# Reading mutations in an antibody against a cystatin-B-like protein

A glutamate sits between a proline and a valine in a loop just past a helix, a negative charge among nonpolar neighbors. It belongs to the target, a cystatin-B-like protein from the sucker family of fishes, Catostomidae.

Target sequence: MDQQQNGGWSVVESATPEVQNICNKVKTQVEAFIPEVAFDHFTAVSFAHQTGKRMNFVIKVDVETSVSVHVMVSAALPGYPEDLKVLRIQYPKSSSDPLQPF

Starting antibody Fv: VH: QVQLQQSGAELARPGASVKLSCKATGYTSNYIFAQWVKQRPGQGMEWIGAIFSYDGKTRYTQKFKGKATLTADKSSSTAFMQLRSLASEDSAVYYCARRPATVTEYRGLYWGQGTTLTVSS VL: QAVVTQESALTTSPGETVTLTCRSSTGAVTEGNSPNWVQEKPDHLFTGLIGGTSNRMPGVPARFSGSLIGDKAALTITGAQTEDEAIYFCALWFNHHLVFGGGTKLTVL

A model of the two together, with the target as the first chain:
Amino acid sequence: MDQQQNGGWSVVESATPEVQNICNKVKTQVEAFIPEVAFDHFTAVSFAHQTGKRMNFVIKVDVETSVSVHVMVSAALPGYPEDLKVLRIQYPKSSSDPLQPF
Amino acid sequence: QVQLQQSGAELARPGASVKLSCKATGYTSNYIFAQWVKQRPGQGMEWIGAIFSYDGKTRYTQKFKGKATLTADKSSSTAFMQLRSLASEDSAVYYCARRPATVTEYRGLYWGQGTTLTVSS
Amino acid sequence: QAVVTQESALTTSPGETVTLTCRSSTGAVTEGNSPNWVQEKPDHLFTGLIGGTSNRMPGVPARFSGSLIGDKAALTITGAQTEDEAIYFCALWFNHHLVFGGGTKLTVL
Repeated sequence: MDQQQNGGWSVVESATPEVQNICNKVKTQVEAFIPEVAFDHFTAVSFAHQTGKRMNFVIKVDVETSVSVHVMVSAALPGYPEDLKVLRIQYPKSSSDPLQPF
Repeated sequence: QVQLQQSGAELARPGASVKLSCKATGYTSNYIFAQWVKQRPGQGMEWIGAIFSYDGKTRYTQKFKGKATLTADKSSSTAFMQLRSLASEDSAVYYCARRPATVTEYRGLYWGQGTTLTVSS
Repeated sequence: QAVVTQESALTTSPGETVTLTCRSSTGAVTEGNSPNWVQEKPDHLFTGLIGGTSNRMPGVPARFSGSLIGDKAALTITGAQTEDEAIYFCALWFNHHLVFGGGTKLTVL
């Protein structure tokens, strides 16, 4: 399957250390959407990406037993550390909820 | 849309306890994410704490630890606050505030109409 | 503990643009403080207007906008109306605790 049939999005894959690093860098931005909550952990589970003039990610992040947040992140090309922006989140999500771009 | 109905005015004597309630209608989730605020003339608005009923976690401003206890009943979509050992400084209007069940961005809170508590000797 | 400071009172006229500000004692207000704006009308009628700096609650008129200006959060009312006469509270999040300002009484003459 190519990116055009999925709106340019990859298939969902298991998280990698690099995706976990993205999550670590944007955790504070995610928390600003729900400032009442302190997450006990913030572990990437799965992701998909979309490549264009920017790299976009949708990431499933486990934050509690059976509870996740889905995070949309946009990153400048090249130089990930310079321009990681959380566009939007979905919270709370069940850990079994399918990950889809939103 | 979400509407928050708080319990009616309370008159209590010093040393008593009271349990205030905050019921939501129009809520599409069985999770309760509720916050409580105290308003007194001259003291402004004070955040008491919050409860997230998914895991039962609570958070309190230090001043209210031991004074307030937050609970929730998911089946009735109702959040509760119990105030114990009432004193004259507990006389205030108490508000509940709740957020939408699913968050895509933080937009703030829906507010209840307030419950007036009068503690008189 | 953090202190949130607002103008005590402002006066405007119908059709004018007015900006209310919200300052933190701990430094510049940022998006990480998720600034909130709440309107209080007579008889304790509270309406959430803005959260997360600039995001309007459903049903809030577009004349209300939120922003960061310099080191402060701001609520701007573009084309104030007589029904906008109210007390406006700013609230900022610090380490998962919400701190309110003293409120600004807005008079529309």

Every structure and binding outcome here is a prediction, with no laboratory measurement behind it. Antibody residues are marked VH or VL and numbered sequentially along each chain, and unmarked residues belong to the target. Each design is built on, and compared with, the current lead, which at first is the starting Fv.

## VH A101L and Y106N

VH Ala101 only grazes Tyr91 and Pro92, and VH Tyr106 has no lasting target contact. Keep or toss these mutations, binding-wise?

Either. Predicted binding is about the same, so the lead stands. Neither new side chain settles against the target, and a new salt bridge from VH Glu105 to Arg88 brings no evident benefit.

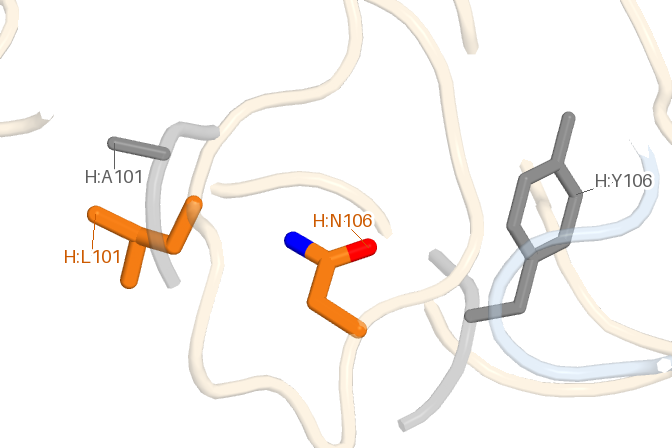
VH A101L and Y106N, with the old binder laid onto the new pose, show old side chains in gray and new ones in orange; target residues, blue in other close-ups, are too distant to draw. In every panel, a dashed line is a polar contact in that particular model; some don't hold up in repeat predictions, and the text doesn't count them.

## VH Y54F and Y106M, VL G32N and W93R

VH Tyr54 rests on Val67, while VH Tyr106 has no regular partner. VL Gly32 brushes Ala32, and VL Trp93 lies against Pro35 and Glu36. What happens to binding in this variant?

It likely stays put, and the lead is unchanged. VH Phe54 touches Val67 and Pro92, VH Met106 meets Ala32 and Phe33, and VL Asn32 reaches Thr28. VL Arg93 forms a salt bridge with Glu31 but leaves Glu36. Lost hydrogen bonds to the Phe33 and Pro35 backbones may offset the gains.

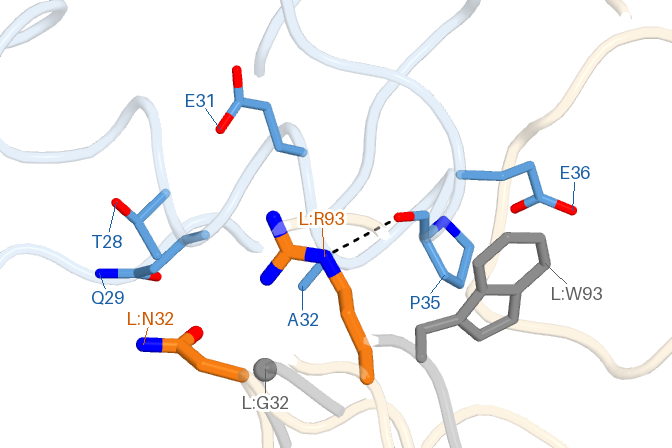
VL W93R and G32N appear with target Thr28, Glu31, Ala32, Pro35 and Glu36.

## VH Y31F, F52V and T102I, VL S34A

VH Tyr31 leans on Pro92, and VH Phe52 on Tyr91, which VH Thr102 just reaches. VL Ser34 hydrogen-bonds to the Ala32 backbone. How does this design compare with the current lead in affinity?

It is predicted to match the lead closely and is not adopted. VH Phe31 keeps Pro92, suggesting the hydroxyl is dispensable. VH Val52 takes over Val37 from VH Phe33, VH Ile102 stays marginal, and VL Ala34 gives up the hydrogen bond.

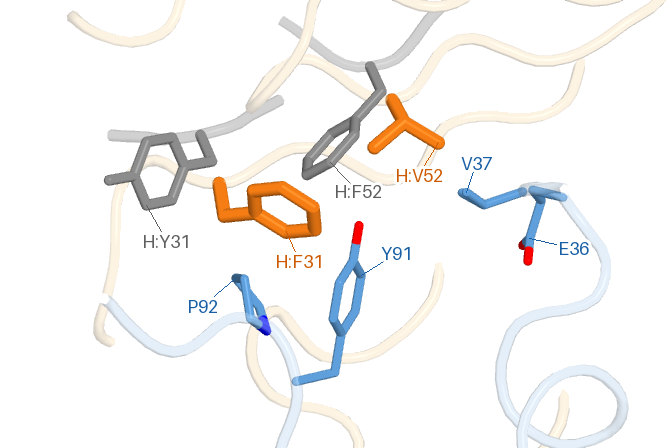
VH F52V and Y31F appear with target Glu36, Val37, Tyr91 and Pro92.

## VH Y31K, Y54W, T104R and E105L

VH Tyr31 and VH Tyr54 cover Pro92 and Val67, respectively. VH Thr104 skims Phe33, Arg88 and Ile89, and VH Glu105 skims Phe33. Would the antibody bind better or worse after these mutations?

Far worse, by prediction, and no reliable binding geometry emerges. A positive charge near Arg88 or the loss of the ring on Pro92 could contribute, but the effects cannot be separated.

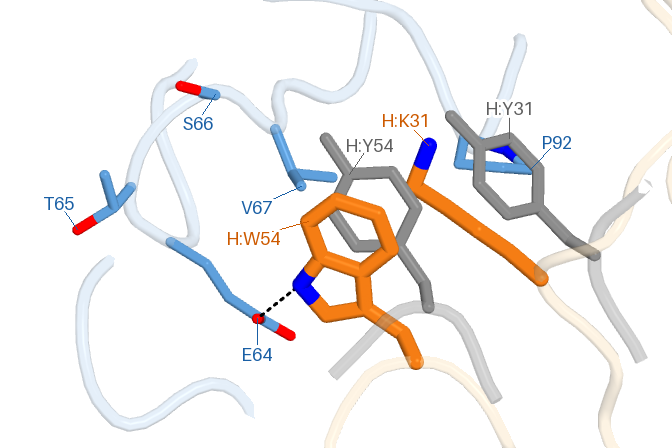
VH Y54W and Y31K appear with target Glu64, Val67 and Pro92.

## VH R99N, E105W and Y106W, VL H96I

VH Arg99 forms a salt bridge with Glu36, touches Ile34 and hydrogen-bonds to the Phe33 backbone. VL His96 bonds to the Pro35 and Val37 backbones, while VH Glu105 and VH Tyr106 make little or no contact. With these mutations, would the complex be more or less stable?

Much less stable in the model, which cannot place the antibody with confidence. Asparagine lacks arginine's reach and charge, and an isoleucine side chain cannot hydrogen-bond, so the hold on the target loop probably suffers.

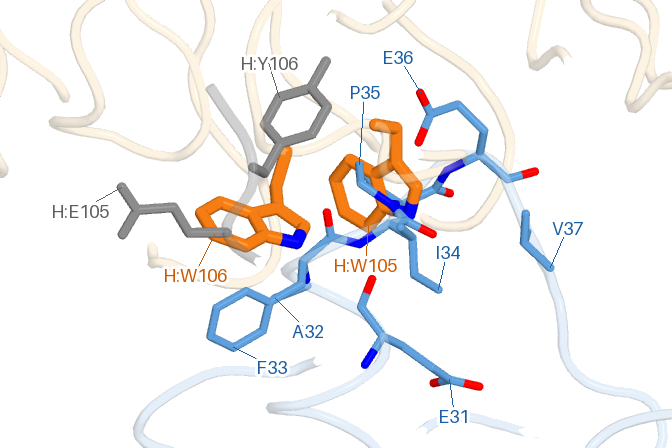
VH E105W and Y106W, laid onto the earlier design's pose, appear with target Glu31 through Val37.

## VH R99A, VL S34M

VH Arg99 pairs with Glu36, and VL Ser34 bonds to the Ala32 backbone. Keep or toss, binding-wise?

Toss. Predicted binding worsens sharply, and the pose becomes uncertain. An earlier design loses the VL Ser34 bond without net harm, so suspicion falls on the missing arginine, although methionine's bulk may also matter.

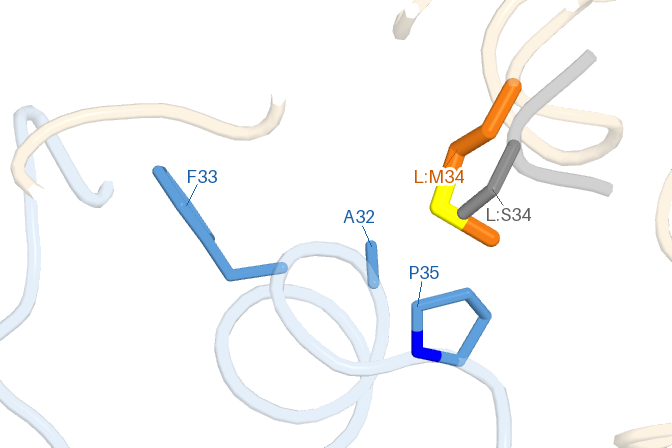
VL S34M appears with target Ala32, Phe33 and Pro35.

## VH Y31R and L109E

VH Tyr31 sits against Pro92, and VH Leu109 makes no consistent contact. What happens to binding in this variant?

It likely drops a long way. VH Arg31 still touches Pro92, but VH Glu109 puts a negative charge close to Glu36. Repulsion between the acids is a plausible cause, though the arginine may share the blame.

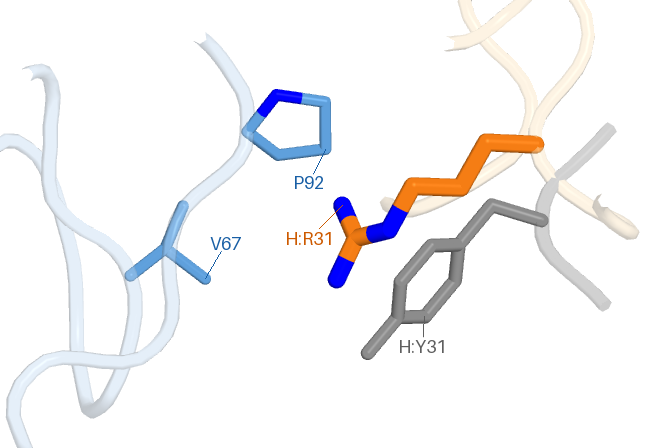
VH Y31R appears with target Val67 and Pro92.

## VH Y54L, A101L and L109Y, VL G32L

VH Tyr54 contacts Val67, VH Ala101 grazes Tyr91 and Pro92, VH Leu109 lacks a steady partner, and VL Gly32 brushes Ala32. How does this design's affinity compare with the current lead's?

It is predicted to outperform the lead, and all its mutations carry forward. VH Tyr109 hydrogen-bonds to Glu36, offering a neutral donor where glutamate offers a like charge. VH Leu54 keeps Val67, VH Leu101 meets Pro92, and VL Leu32 covers Thr28 and Gln29. VH Gln35 and VL Ser34 lose their bonds to Glu36 and Ala32, respectively. The new bond and broader packing may act together, since VH A101L brings no gain when paired with VH Y106N.

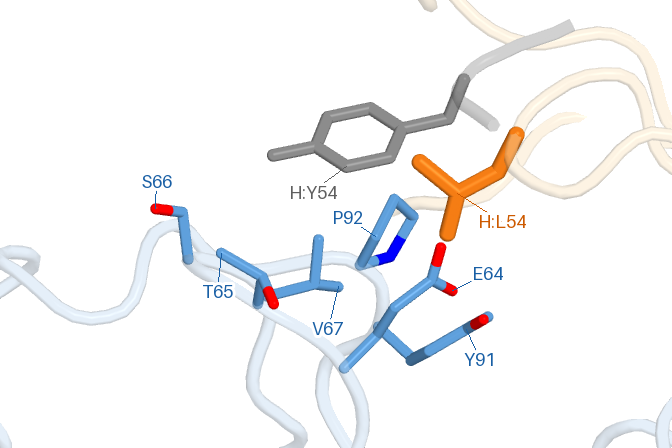
VH Y54L appears with target Glu64, Val67, Tyr91 and Pro92.

## VH R99M and Y109N

VH Arg99 and VH Tyr109 both engage Glu36 in the new lead. Would the antibody bind better or worse after these mutations?

Far worse, the prediction says, with no dependable pose. Methionine is long but uncharged, and asparagine is much shorter than tyrosine, so Glu36 probably loses both partners.

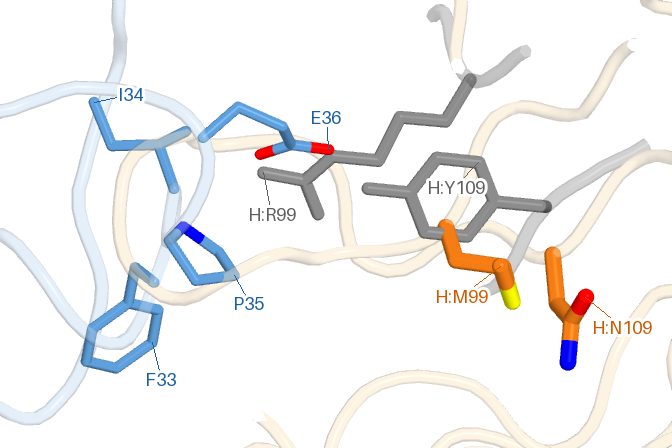
VH R99M and Y109N, laid onto the earlier design's pose, appear with target Phe33 through Glu36.

## VH A50K, R99Y and Y109N, VL H96L

VH Ala50 just reaches Glu36, which VH Arg99 and VH Tyr109 hold. VL His96 touches Glu31 and Ala38 and bonds to the loop backbone. Would these mutations make the complex more or less stable?

Far less stable, as computed, and its arrangement is unresolved. A lysine introduced near Glu36 apparently cannot make up for the polar contacts removed.

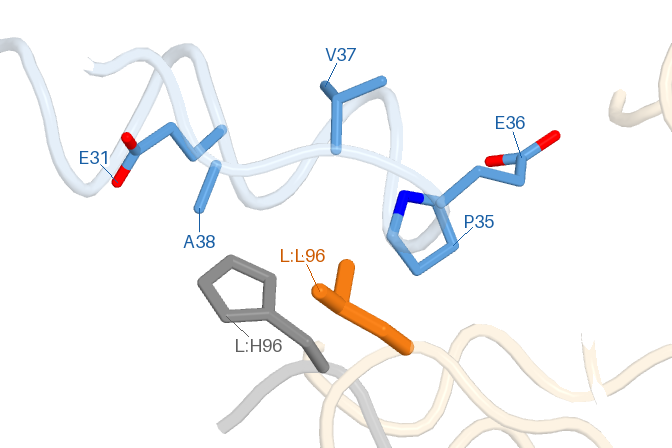
VL H96L appears with target Glu31 and Pro35 through Ala38.

## VH L54I, VL S34N

VH Leu54 rests on Val67, and VL Ser34 now only brushes Ala32. For binding, keep or toss?

Either. Modelled binding hardly changes, and the lead stays. VH Ile54 shifts to Pro92, while VL Asn34 bonds to the Ala32 backbone and touches Pro35. Both positions seem to accept modest changes.

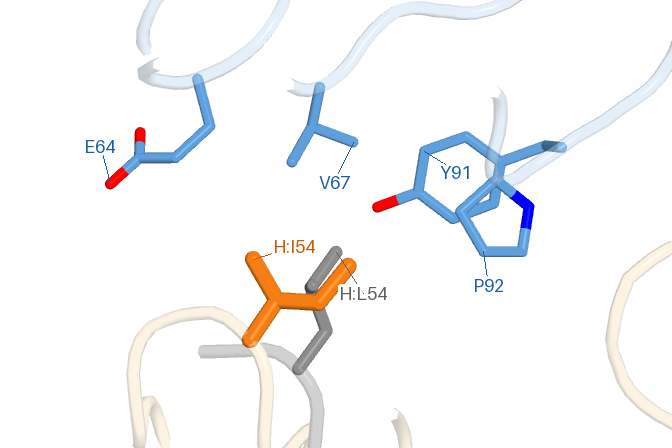
VH L54I appears with target Glu64, Val67, Tyr91 and Pro92.

## VH T104V, VL H96F

VH Thr104 touches Ile89 and bonds to its backbone, and VL His96 bonds to the Pro35 and Val37 backbones. What happens to binding here?

It likely holds level, leaving the lead in place. VH Val104 still touches Ile89 and bonds to it backbone to backbone, which needs no hydroxyl. VL Phe96 loses the histidine's bonds but lies against Val37 and Ala38, so ring packing may compensate.

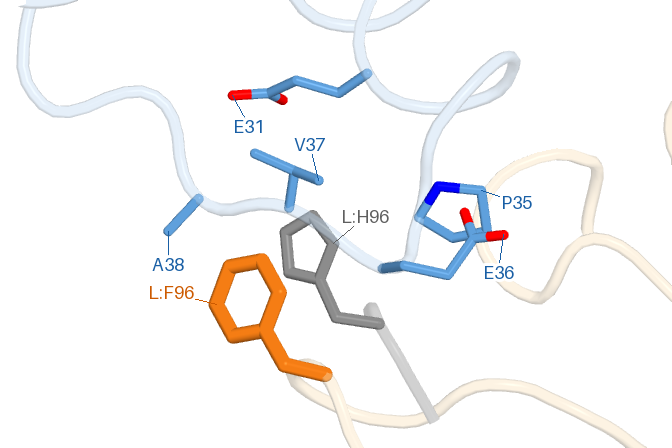
VL H96F appears with target Glu31 and Pro35 through Ala38.

## VH F33I, VL H97V

VH Phe33 lies against Ile34 and Tyr91, and VL His97 has no persistent target contact. How does this design's affinity compare with the current lead's?

Its predicted affinity is higher, and it becomes the lead. VH Ile33 contacts Ile34 and Glu36, VH Gln35 regains its bond to Glu36, and VL His96 adds one to Glu31. The smaller side chain may let the target loop seat better. VL Val97 stays off the interface, but an indirect contribution is possible.

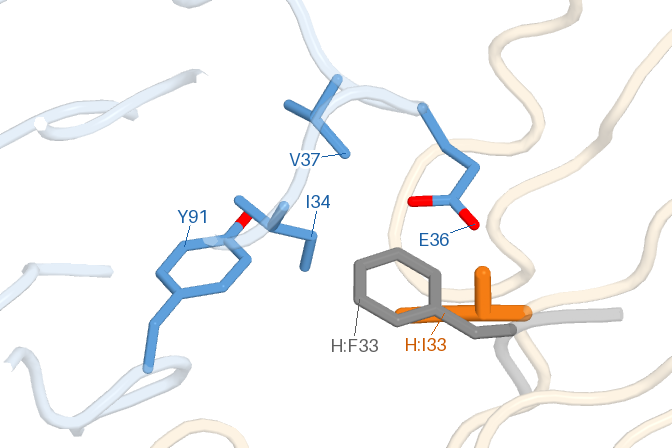
VH F33I appears with target Ile34, Glu36, Val37 and Tyr91.

## VH A50I, L101Q and R107K, VL L32G

VH Ala50 touches Glu36, VH Leu101 touches Pro92, and VL Leu32 covers Thr28 and Gln29. VH Arg107 lies on target Phe33 and bonds to the Ala32 backbone. Would binding be better or worse afterward?

Much worse, according to the model. VH Lys107 and VL Gly32 let go of the helix, and VH Gln101 merely grazes Tyr91. VH Ile50 still touches Glu36 but may crowd it, as VH Ile33 loses its contacts and VH Gln35 its bond.

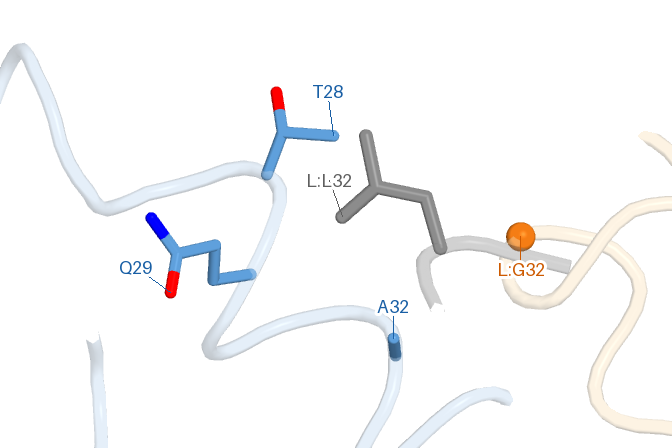
VL L32G appears with target Thr28, Gln29 and Ala32.

## VH F52Y, R99Y, L101I and T104N

VH Phe52 contacts Val37 and Tyr91, and VH Arg99 holds Glu36 and the Phe33 backbone. VH Leu101 meets Pro92, and VH Thr104 meets Arg88 and Ile89. Would the mutated complex be more or less stable?

Less stable, by prediction, so the lead stands. VH Tyr52 adds a bond to Tyr91, VH Ile101 keeps Pro92, and VH Asn104 bonds to the Ile89 backbone. VH Tyr99 preserves the Phe33 bond but cannot form the salt bridge, the likeliest source of the decline.

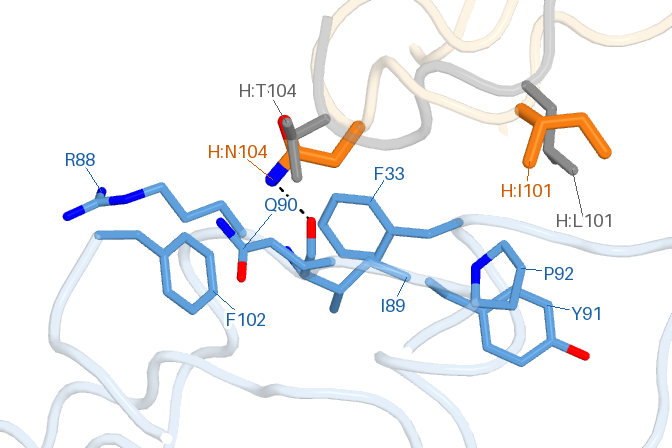
VH T104N and L101I appear with target Phe33 and Arg88 through Pro92.

## VH F33I, Y54L, A101L and L109Y with VL G32L and H97V

These accumulated mutations give the best design overall, which has a confidently modelled interface and is predicted to bind far better than the start.

Final sequence: VH: QVQLQQSGAELARPGASVKLSCKATGYTSNYIIAQWVKQRPGQGMEWIGAIFSLDGKTRYTQKFKGKATLTADKSSSTAFMQLRSLASEDSAVYYCARRPLTVTEYRGYYWGQGTTLTVSS VL: QAVVTQESALTTSPGETVTLTCRSSTGAVTELNSPNWVQEKPDHLFTGLIGGTSNRMPGVPARFSGSLIGDKAALTITGAQTEDEAIYFCALWFNHVLVFGGGTKLTVL

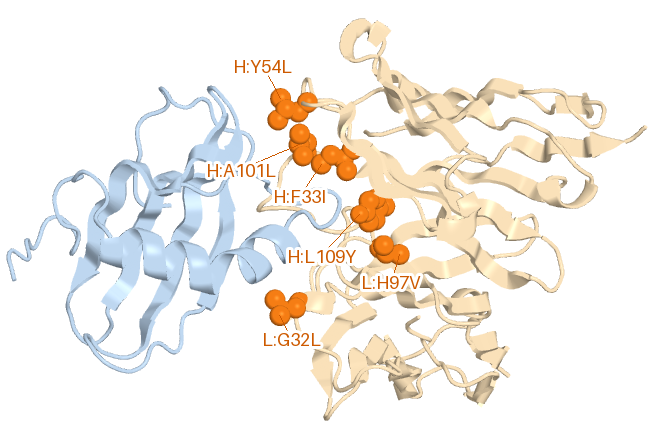
The whole final complex shows the target in pale blue, the antibody in pale orange and side chains that differ from the start as orange spheres.

The predictions favor surrounding Glu36 with a positive charge from VH Arg99 and hydrogen bonds from VH Gln35 and VH Tyr109, framed by VH Ile33, a small VH Ala50 and VL Trp93. Every design that replaces VH Arg99 fares worse, although none changes it alone.

Around that center, they favor nonpolar side chains at VH 31, 54 and 101 against Pro92, with VL Leu32 and VH Arg107 along the helix and a ring at VL 96 beside the loop. VH 52, VH 104 and VL 34 appear to tolerate modest changes. The predictions argue against an acid next to Glu36, against stripping the helix contacts and, more tentatively, against a positive charge at VH 31. Extra contacts at the rim are not expected to replace the central salt bridge.